The target is the AbiEi antitoxin, a transcriptional regulator of a type IV toxin-antitoxin system from the FCB group.

Target sequence: MKKEKFFTTNMVCAESRAEYYATLQKVQEGTLVRVKRGVFAKPDDLANVMVDIEKIIPGGILCMYSAWSYYGLTTQVPQQYDVAIKRGRKVTLPQYPSFSVHNLTDSVLDTGVTCAIISGYEVKIFDIEKSVCDAVKFRNKIGLDVCTEIVKNYLKRKDRNISKLMNYAKTLRVSKILEMYITMGT

Starting minibinder: QSEAEKALLAELQADLPNVFNGPGMSKKQKKRKLKRIAKFLKKHGVSKKAIRATLKQIRKKYLPQ

All structures and outcomes here are a structural model's predictions, plausible but not verified by measurement.

## Step 1: Position 40

With the binder's phenylalanine 40 changed to lysine, predicted binding is greatly reduced. Phe40, on helix 2, rests against the target's Glu179 and Met180, whereas the variant has no reliable docking position. A charge is probably a poor replacement for a ring covering methionine, even with glutamate nearby.

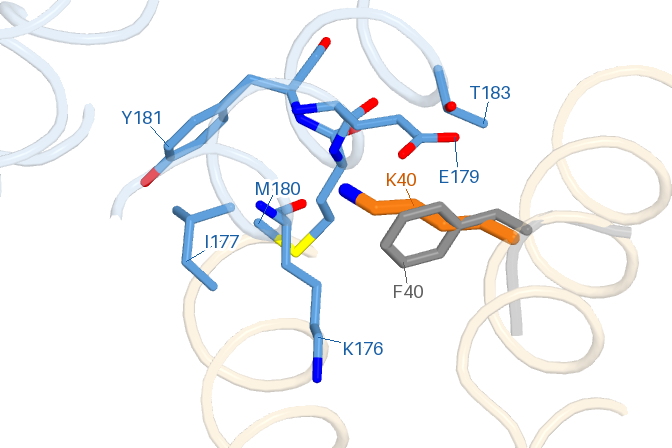
Phenylalanine 40 (gray) to lysine (orange), overlaid on the earlier pose, with target residues including Glu179 and Met180 in blue. Here and below, any dashes link polar atoms that lie close in one sampled model; some don't hold up in repeat predictions, and the text doesn't count them.

## Step 2: Position 44

Change histidine 44 to tyrosine and the binder is expected to bind much like the current lead, still the starting design. Either ring lies against the target's Lys176 and Glu179 and hydrogen-bonds to the glutamate, so they appear to do the same job. His44 stays.

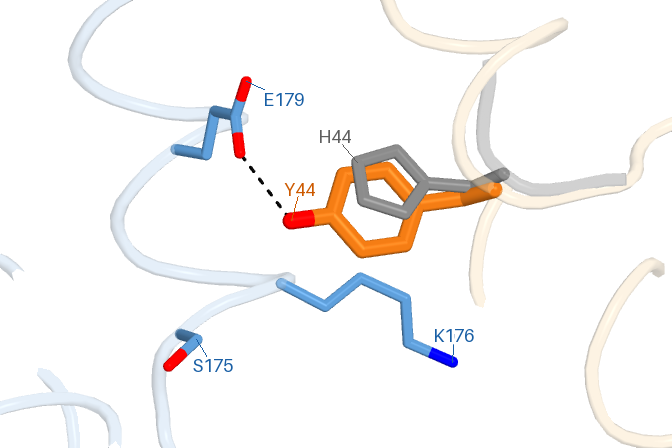
Histidine 44 to tyrosine, beside target Ser175, Lys176 and Glu179.

## Step 3: Positions 18 and 36

The computed outcome of asparagine 18 to glutamine plus arginine 36 to tyrosine is a large loss. Asn18, on helix 1, touches target Leu144, while Arg36, on helix 2, meets target Thr183. The variant cannot be placed with confidence, so its contacts cannot tell us which substitution hurts.

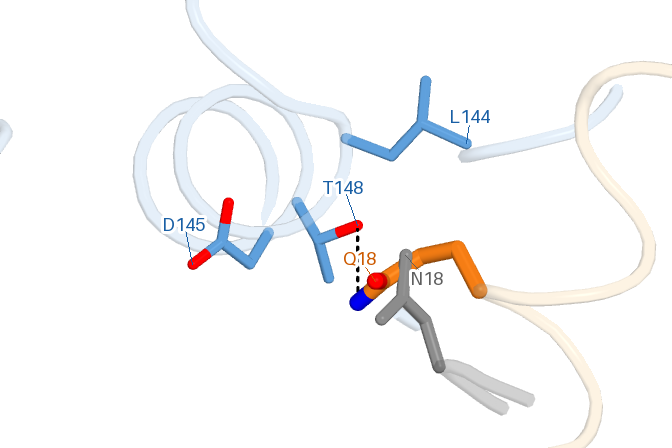
Asparagine 18 to glutamine, near target Leu144, Asp145 and Thr148.

## Step 4: Position 19

As a variant of the current lead, valine 19 to alanine is a stronger predicted binder, and it takes over. Both side chains touch target Met184, but the binder's Asp15 now hydrogen-bonds to target Thr148, and its Asn18 reaches target Asp145 and Thr148. The smaller residue may let helix 1 settle closer.

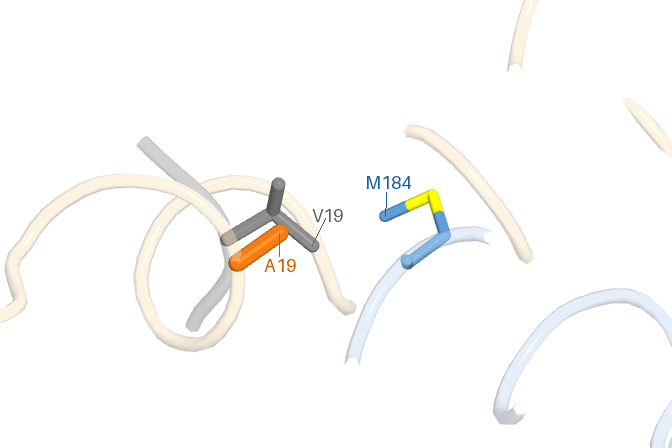
Valine 19 to alanine, beside target Met184.

## Step 5: Positions 8 and 11

With leucine 8 to lysine and glutamate 11 to tyrosine applied, modelled binding falls sharply. In the current lead, Leu8 leans on target Lys176, while Glu11 forms a salt bridge with target Arg139 and touches Ile177 and Met180. The variant docks differently, and neither new residue keeps a steady contact. Losing the charge pair and placing lysine beside lysine could both contribute.

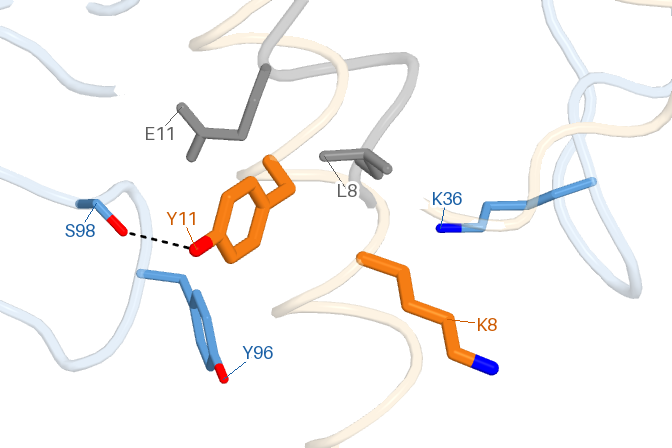
Leucine 8 to lysine and glutamate 11 to tyrosine, with the old binder overlaid on the new pose near target Lys36, Tyr96 and Ser98.

## Step 6: Positions 8 and 15

Change leucine 8 to glutamine and aspartate 15 to phenylalanine, and the predicted binding ends up far weaker. Gln8 still meets target Lys176. Phe15 adds target Met180 to the existing Tyr181 and Met184 contacts but loses the Thr148 hydrogen bond. The binder's Asn18 also leaves target Asp145 and Thr148, perhaps displaced by the bulky ring.

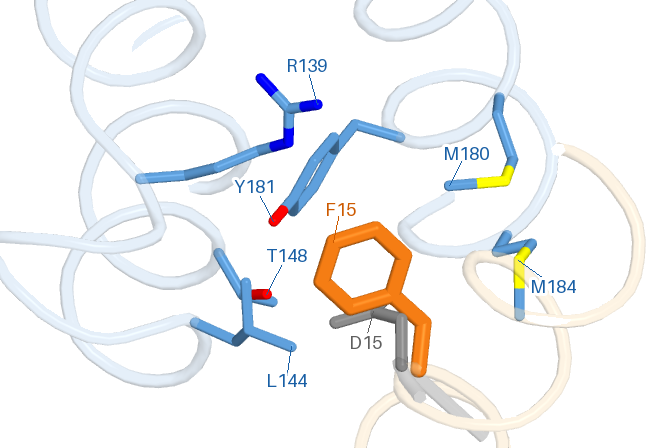
Aspartate 15 to phenylalanine, among target Thr148, Met180, Tyr181 and Met184.

## Step 7: Positions 11 and 15

The predicted result of glutamate 11 to leucine with aspartate 15 to tyrosine is a steep loss. Leu11 touches the target's Leu144, Ile177 and Met180 but cannot form the Arg139 salt bridge. Tyr15 extends to target Gly185 and meets Thr148 without the old hydrogen bond. The binder shifts, and its Asn18 and Lys33 lose contacts, suggesting that the added nonpolar surface does not make up for the polar anchors.

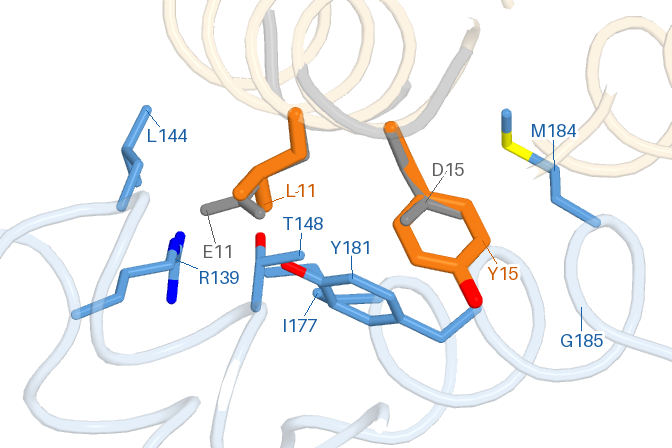
Glutamate 11 to leucine and aspartate 15 to tyrosine, with the old binder overlaid on the new pose near target Arg139, Thr148 and Tyr181.

## Step 8: Positions 12 and 44

The variant carrying leucine 12 to phenylalanine and histidine 44 to asparagine is a much weaker binder in the model. Phe12 reaches target Met180 as well as Met184, while the shorter Asn44 keeps target Lys176 but loses Glu179. The binder's Glu11 gains a hydrogen bond to target Tyr181, yet its Leu8, Asn18 and Lys33 shed contacts. Either substitution could be responsible.

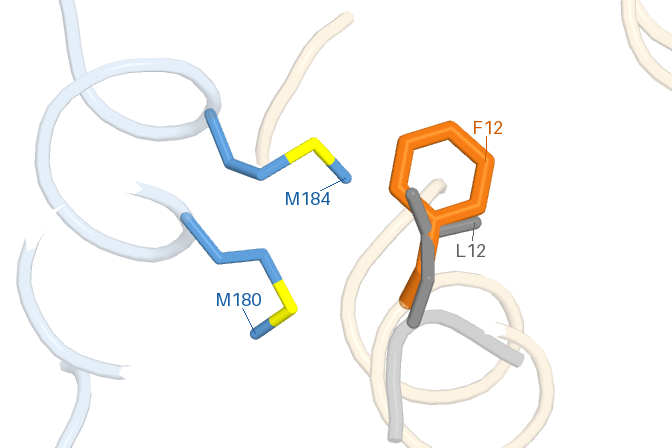
Leucine 12 to phenylalanine, beside target Met180 and Met184.

## Step 9: Positions 12 and 19

With leucine 12 to glutamate and alanine 19 to glutamate, binding is expected to drop severely. Both original residues touch target Met184, and no convincing complex emerges once they are replaced. Burying carboxylates against a greasy methionine is probably too costly.

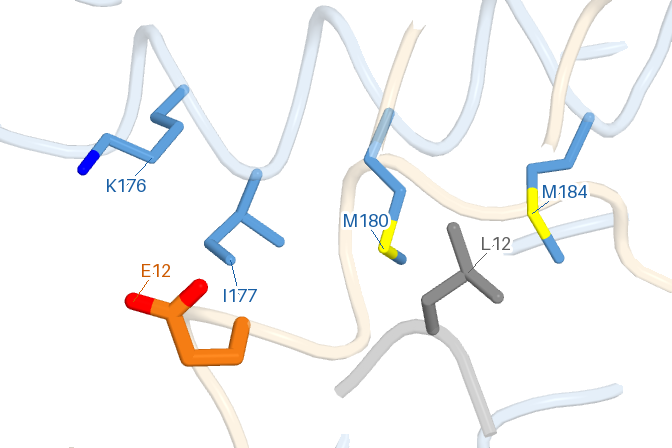
Leucine 12 to glutamate, overlaid on the earlier pose near target Met180 and Met184.

## Step 10: Positions 40 and 44

Change phenylalanine 40 to tyrosine and histidine 44 to tyrosine, and the design ends up a stronger predicted binder. Both substitutions join the current lead. Tyr40 still covers target Glu179 and Met180, gives up Thr183, and adds a hydrogen bond to the Lys176 backbone. Tyr44 preserves histidine's contacts, while the binder's Glu11 gains a hydrogen bond to target Tyr181. Since Tyr44 alone made little difference earlier, the hydroxyl at 40 is the likelier cause, though the pair may cooperate.

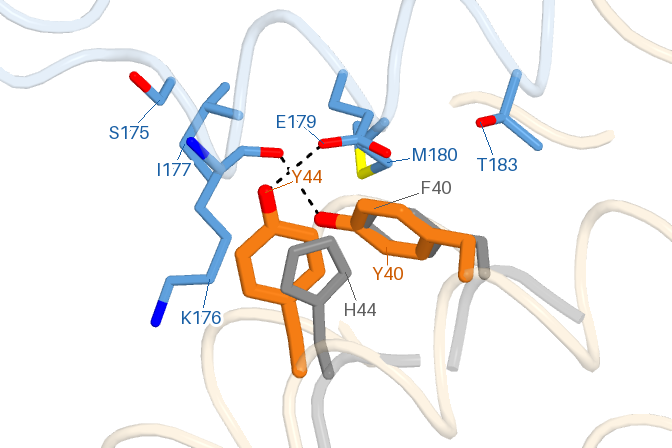
Phenylalanine 40 and histidine 44 to tyrosine, along target Lys176, Glu179 and Met180.

## Step 11: Position 43

The computed outcome of lysine 43 to arginine is essentially no change. Both form a salt bridge with target Glu179, so the positive charge seems to matter more than its shape. Lys43 stays.

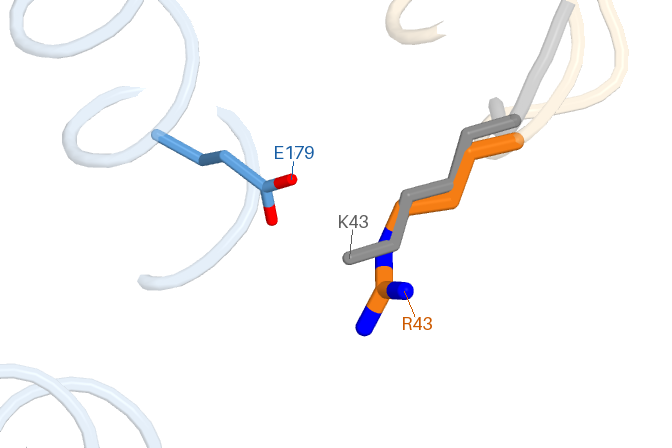
Lysine 43 to arginine, beside target Glu179.

## Step 12: Positions 18 and 40

Compared with the current lead, asparagine 18 to glutamine plus tyrosine 40 to phenylalanine gives a weaker predicted binder. Gln18 hydrogen-bonds to target Lys152 but leaves Thr148, and Phe40 cannot bond to the target's Lys176 backbone. The binder's Asp15 gains a salt bridge to Lys152, while its Glu11 loses target Tyr181. This fits a useful role for the Tyr40 hydroxyl without isolating it.

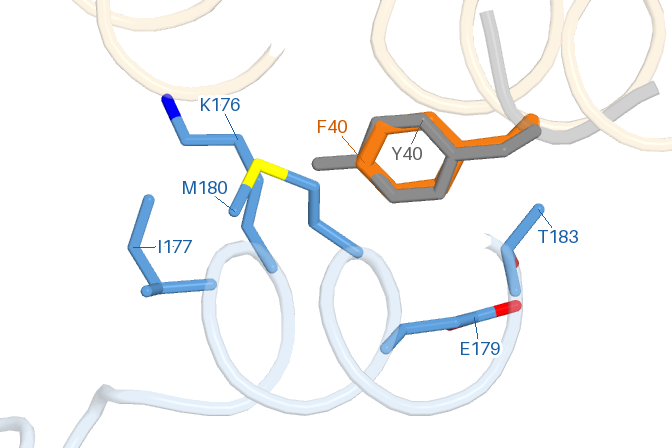
Tyrosine 40 to phenylalanine, near target Lys176, Glu179 and Met180.

## Step 13: Positions 15 and 34

With aspartate 15 to leucine and leucine 34 to alanine applied, predicted binding is enhanced, and both are carried forward. Leu15 gives up the hydrogen bond to target Thr148 and nestles against Met180, Tyr181 and Met184. The binder's Leu8 also reaches Met180. Position 34 has no lasting target contact before or after, so leucine's fit to this nonpolar patch is a plausible explanation, although neither substitution is tested alone.

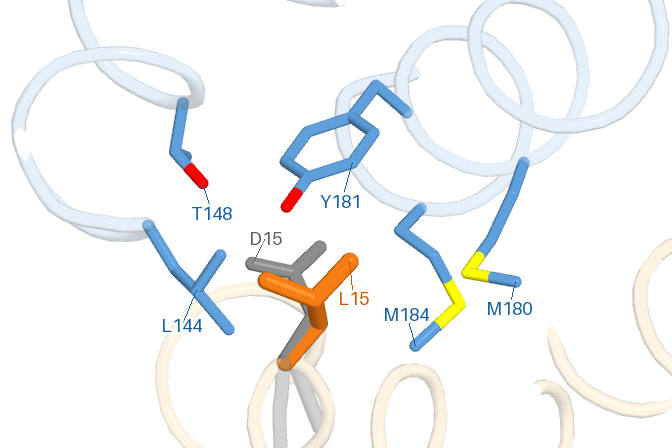
Aspartate 15 to leucine, among target Thr148, Met180, Tyr181 and Met184.

## Step 14: Position 16

Change leucine 16 to isoleucine and the modelled binding ends up about level with the current lead. Both isomers touch target Met184, which apparently tolerates either branching pattern. Leu16 stays.

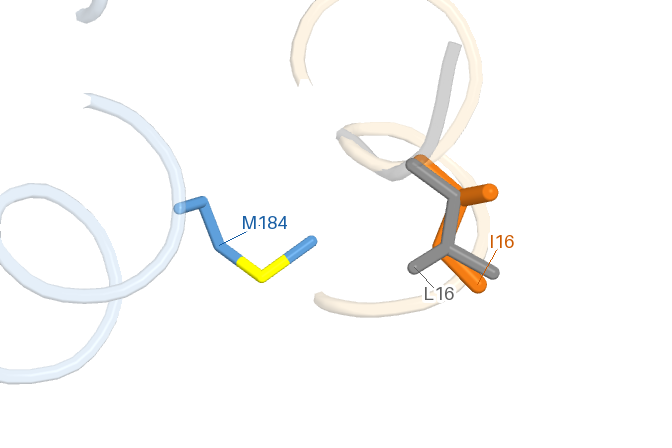
Leucine 16 to isoleucine, beside target Met184.

## Step 15: Position 33

The outcome of lysine 33 to leucine is a large predicted loss. Lys33 hydrogen-bonds to the backbone of target Met184, near the end of a helix, where exposed carbonyls tend to welcome a positive charge. Leucine's side chain cannot do this, which may explain why the binder relocates, leaving Leu33 just grazing target residues Thr75 to Pro78.

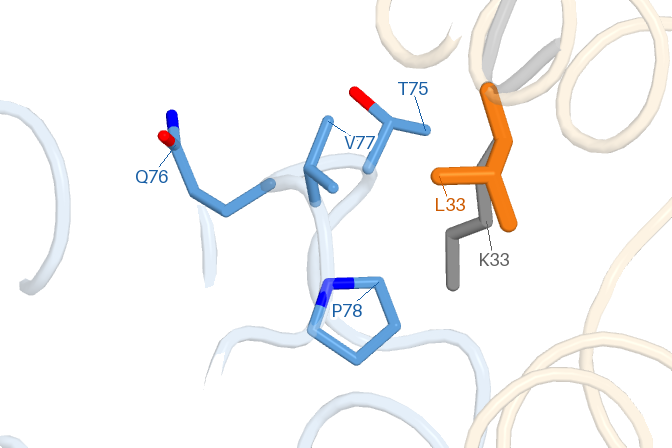
Lysine 33 to leucine, with the old binder overlaid on the new pose near target Thr75, Gln76, Val77 and Pro78.

## Step 16: Positions 19 and 36

The variant with alanine 19 to tryptophan and arginine 36 to histidine is predicted to be a weaker binder. Trp19 spreads beyond target Met184 to Thr148, Lys152, Tyr181 and Gly185. However, His36 only brushes target Thr183 and Thr186, losing arginine's hydrogen bonds to the latter, and the binder's Glu11 parts from Tyr181. The broader contact apparently does not offset those losses.

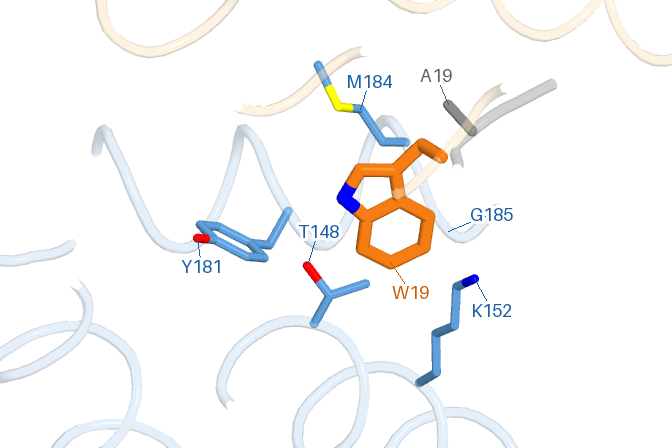
Alanine 19 to tryptophan, near target Thr148, Lys152, Tyr181 and Met184.

## Step 17: Positions 11 and 16

With glutamate 11 to leucine and leucine 16 to phenylalanine, computed binding is heavily reduced, and no dependable arrangement is found. Leucine cannot reproduce Glu11's bonds to target Arg139 and Tyr181, and a ring may crowd the spot where Leu16 meets target Met184. The effects cannot be separated.

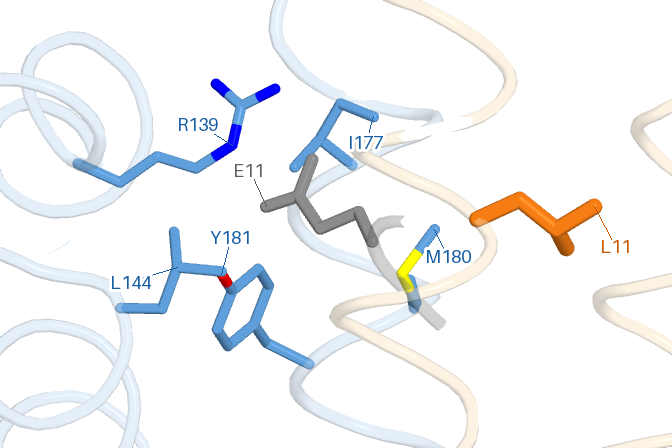
Glutamate 11 to leucine, overlaid on the earlier pose near target Arg139 and Tyr181.

## Step 18: Positions 15 and 37

Change leucine 15 to tyrosine and isoleucine 37 to lysine, and predicted binding ends up much weaker. Leu15 and Ile37 meet target Met184 from different helices, and the variant's placement is uncertain. Extra bulk, a buried charge or both could spoil this nonpolar cluster.

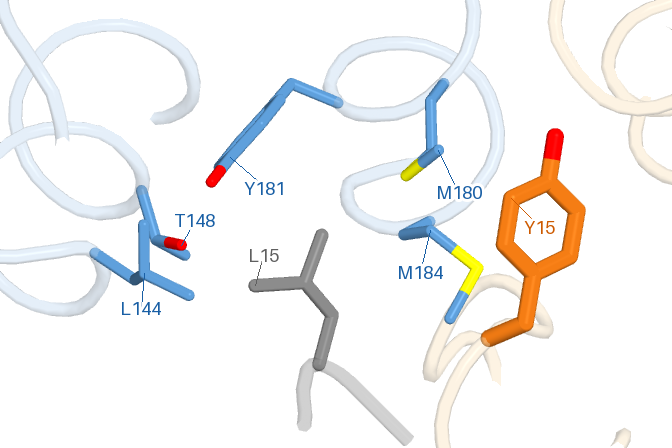
Leucine 15 to tyrosine, overlaid on the earlier pose near target Met180, Tyr181 and Met184.

## What this target wants

The best design comes from step 13 and is predicted to bind far better than the start, with a confidently modelled interface. It carries aspartate 15 to leucine, valine 19 to alanine, leucine 34 to alanine, phenylalanine 40 to tyrosine and histidine 44 to tyrosine.

Final sequence: QSEAEKALLAELQALLPNAFNGPGMSKKQKKRKAKRIAKYLKKYGVSKKAIRATLKQIRKKYLPQ

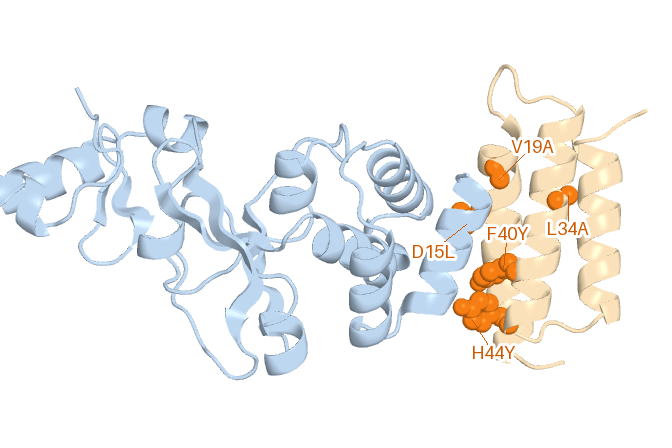
The final complex, with the target pale blue, the binder pale orange and side chains that differ from the start as orange spheres.

The predictions favor a nonpolar cradle around the target's Met180 and Met184: leucines at binder positions 8, 12 and 15, leucine or isoleucine at 16, a small alanine at 19 and isoleucine at 37.

Around it, they favor specific polar partners. The binder's Glu11 pairs with target Arg139 and Tyr181, while its Lys33 and Arg36 bond to the target's Met184 backbone and Thr186, respectively. Tyrosine at 40 reaches the target's Lys176 backbone, and target Glu179 is served by a positive charge at 43 and a hydrogen-bonding ring at 44.

They disfavor lysine at 40 and leucine at 33. On the less direct evidence of paired substitutions, they also argue against replacing Glu11, adding charges around target Met184, or putting aromatic rings at binder positions 12, 15, 16 and 19.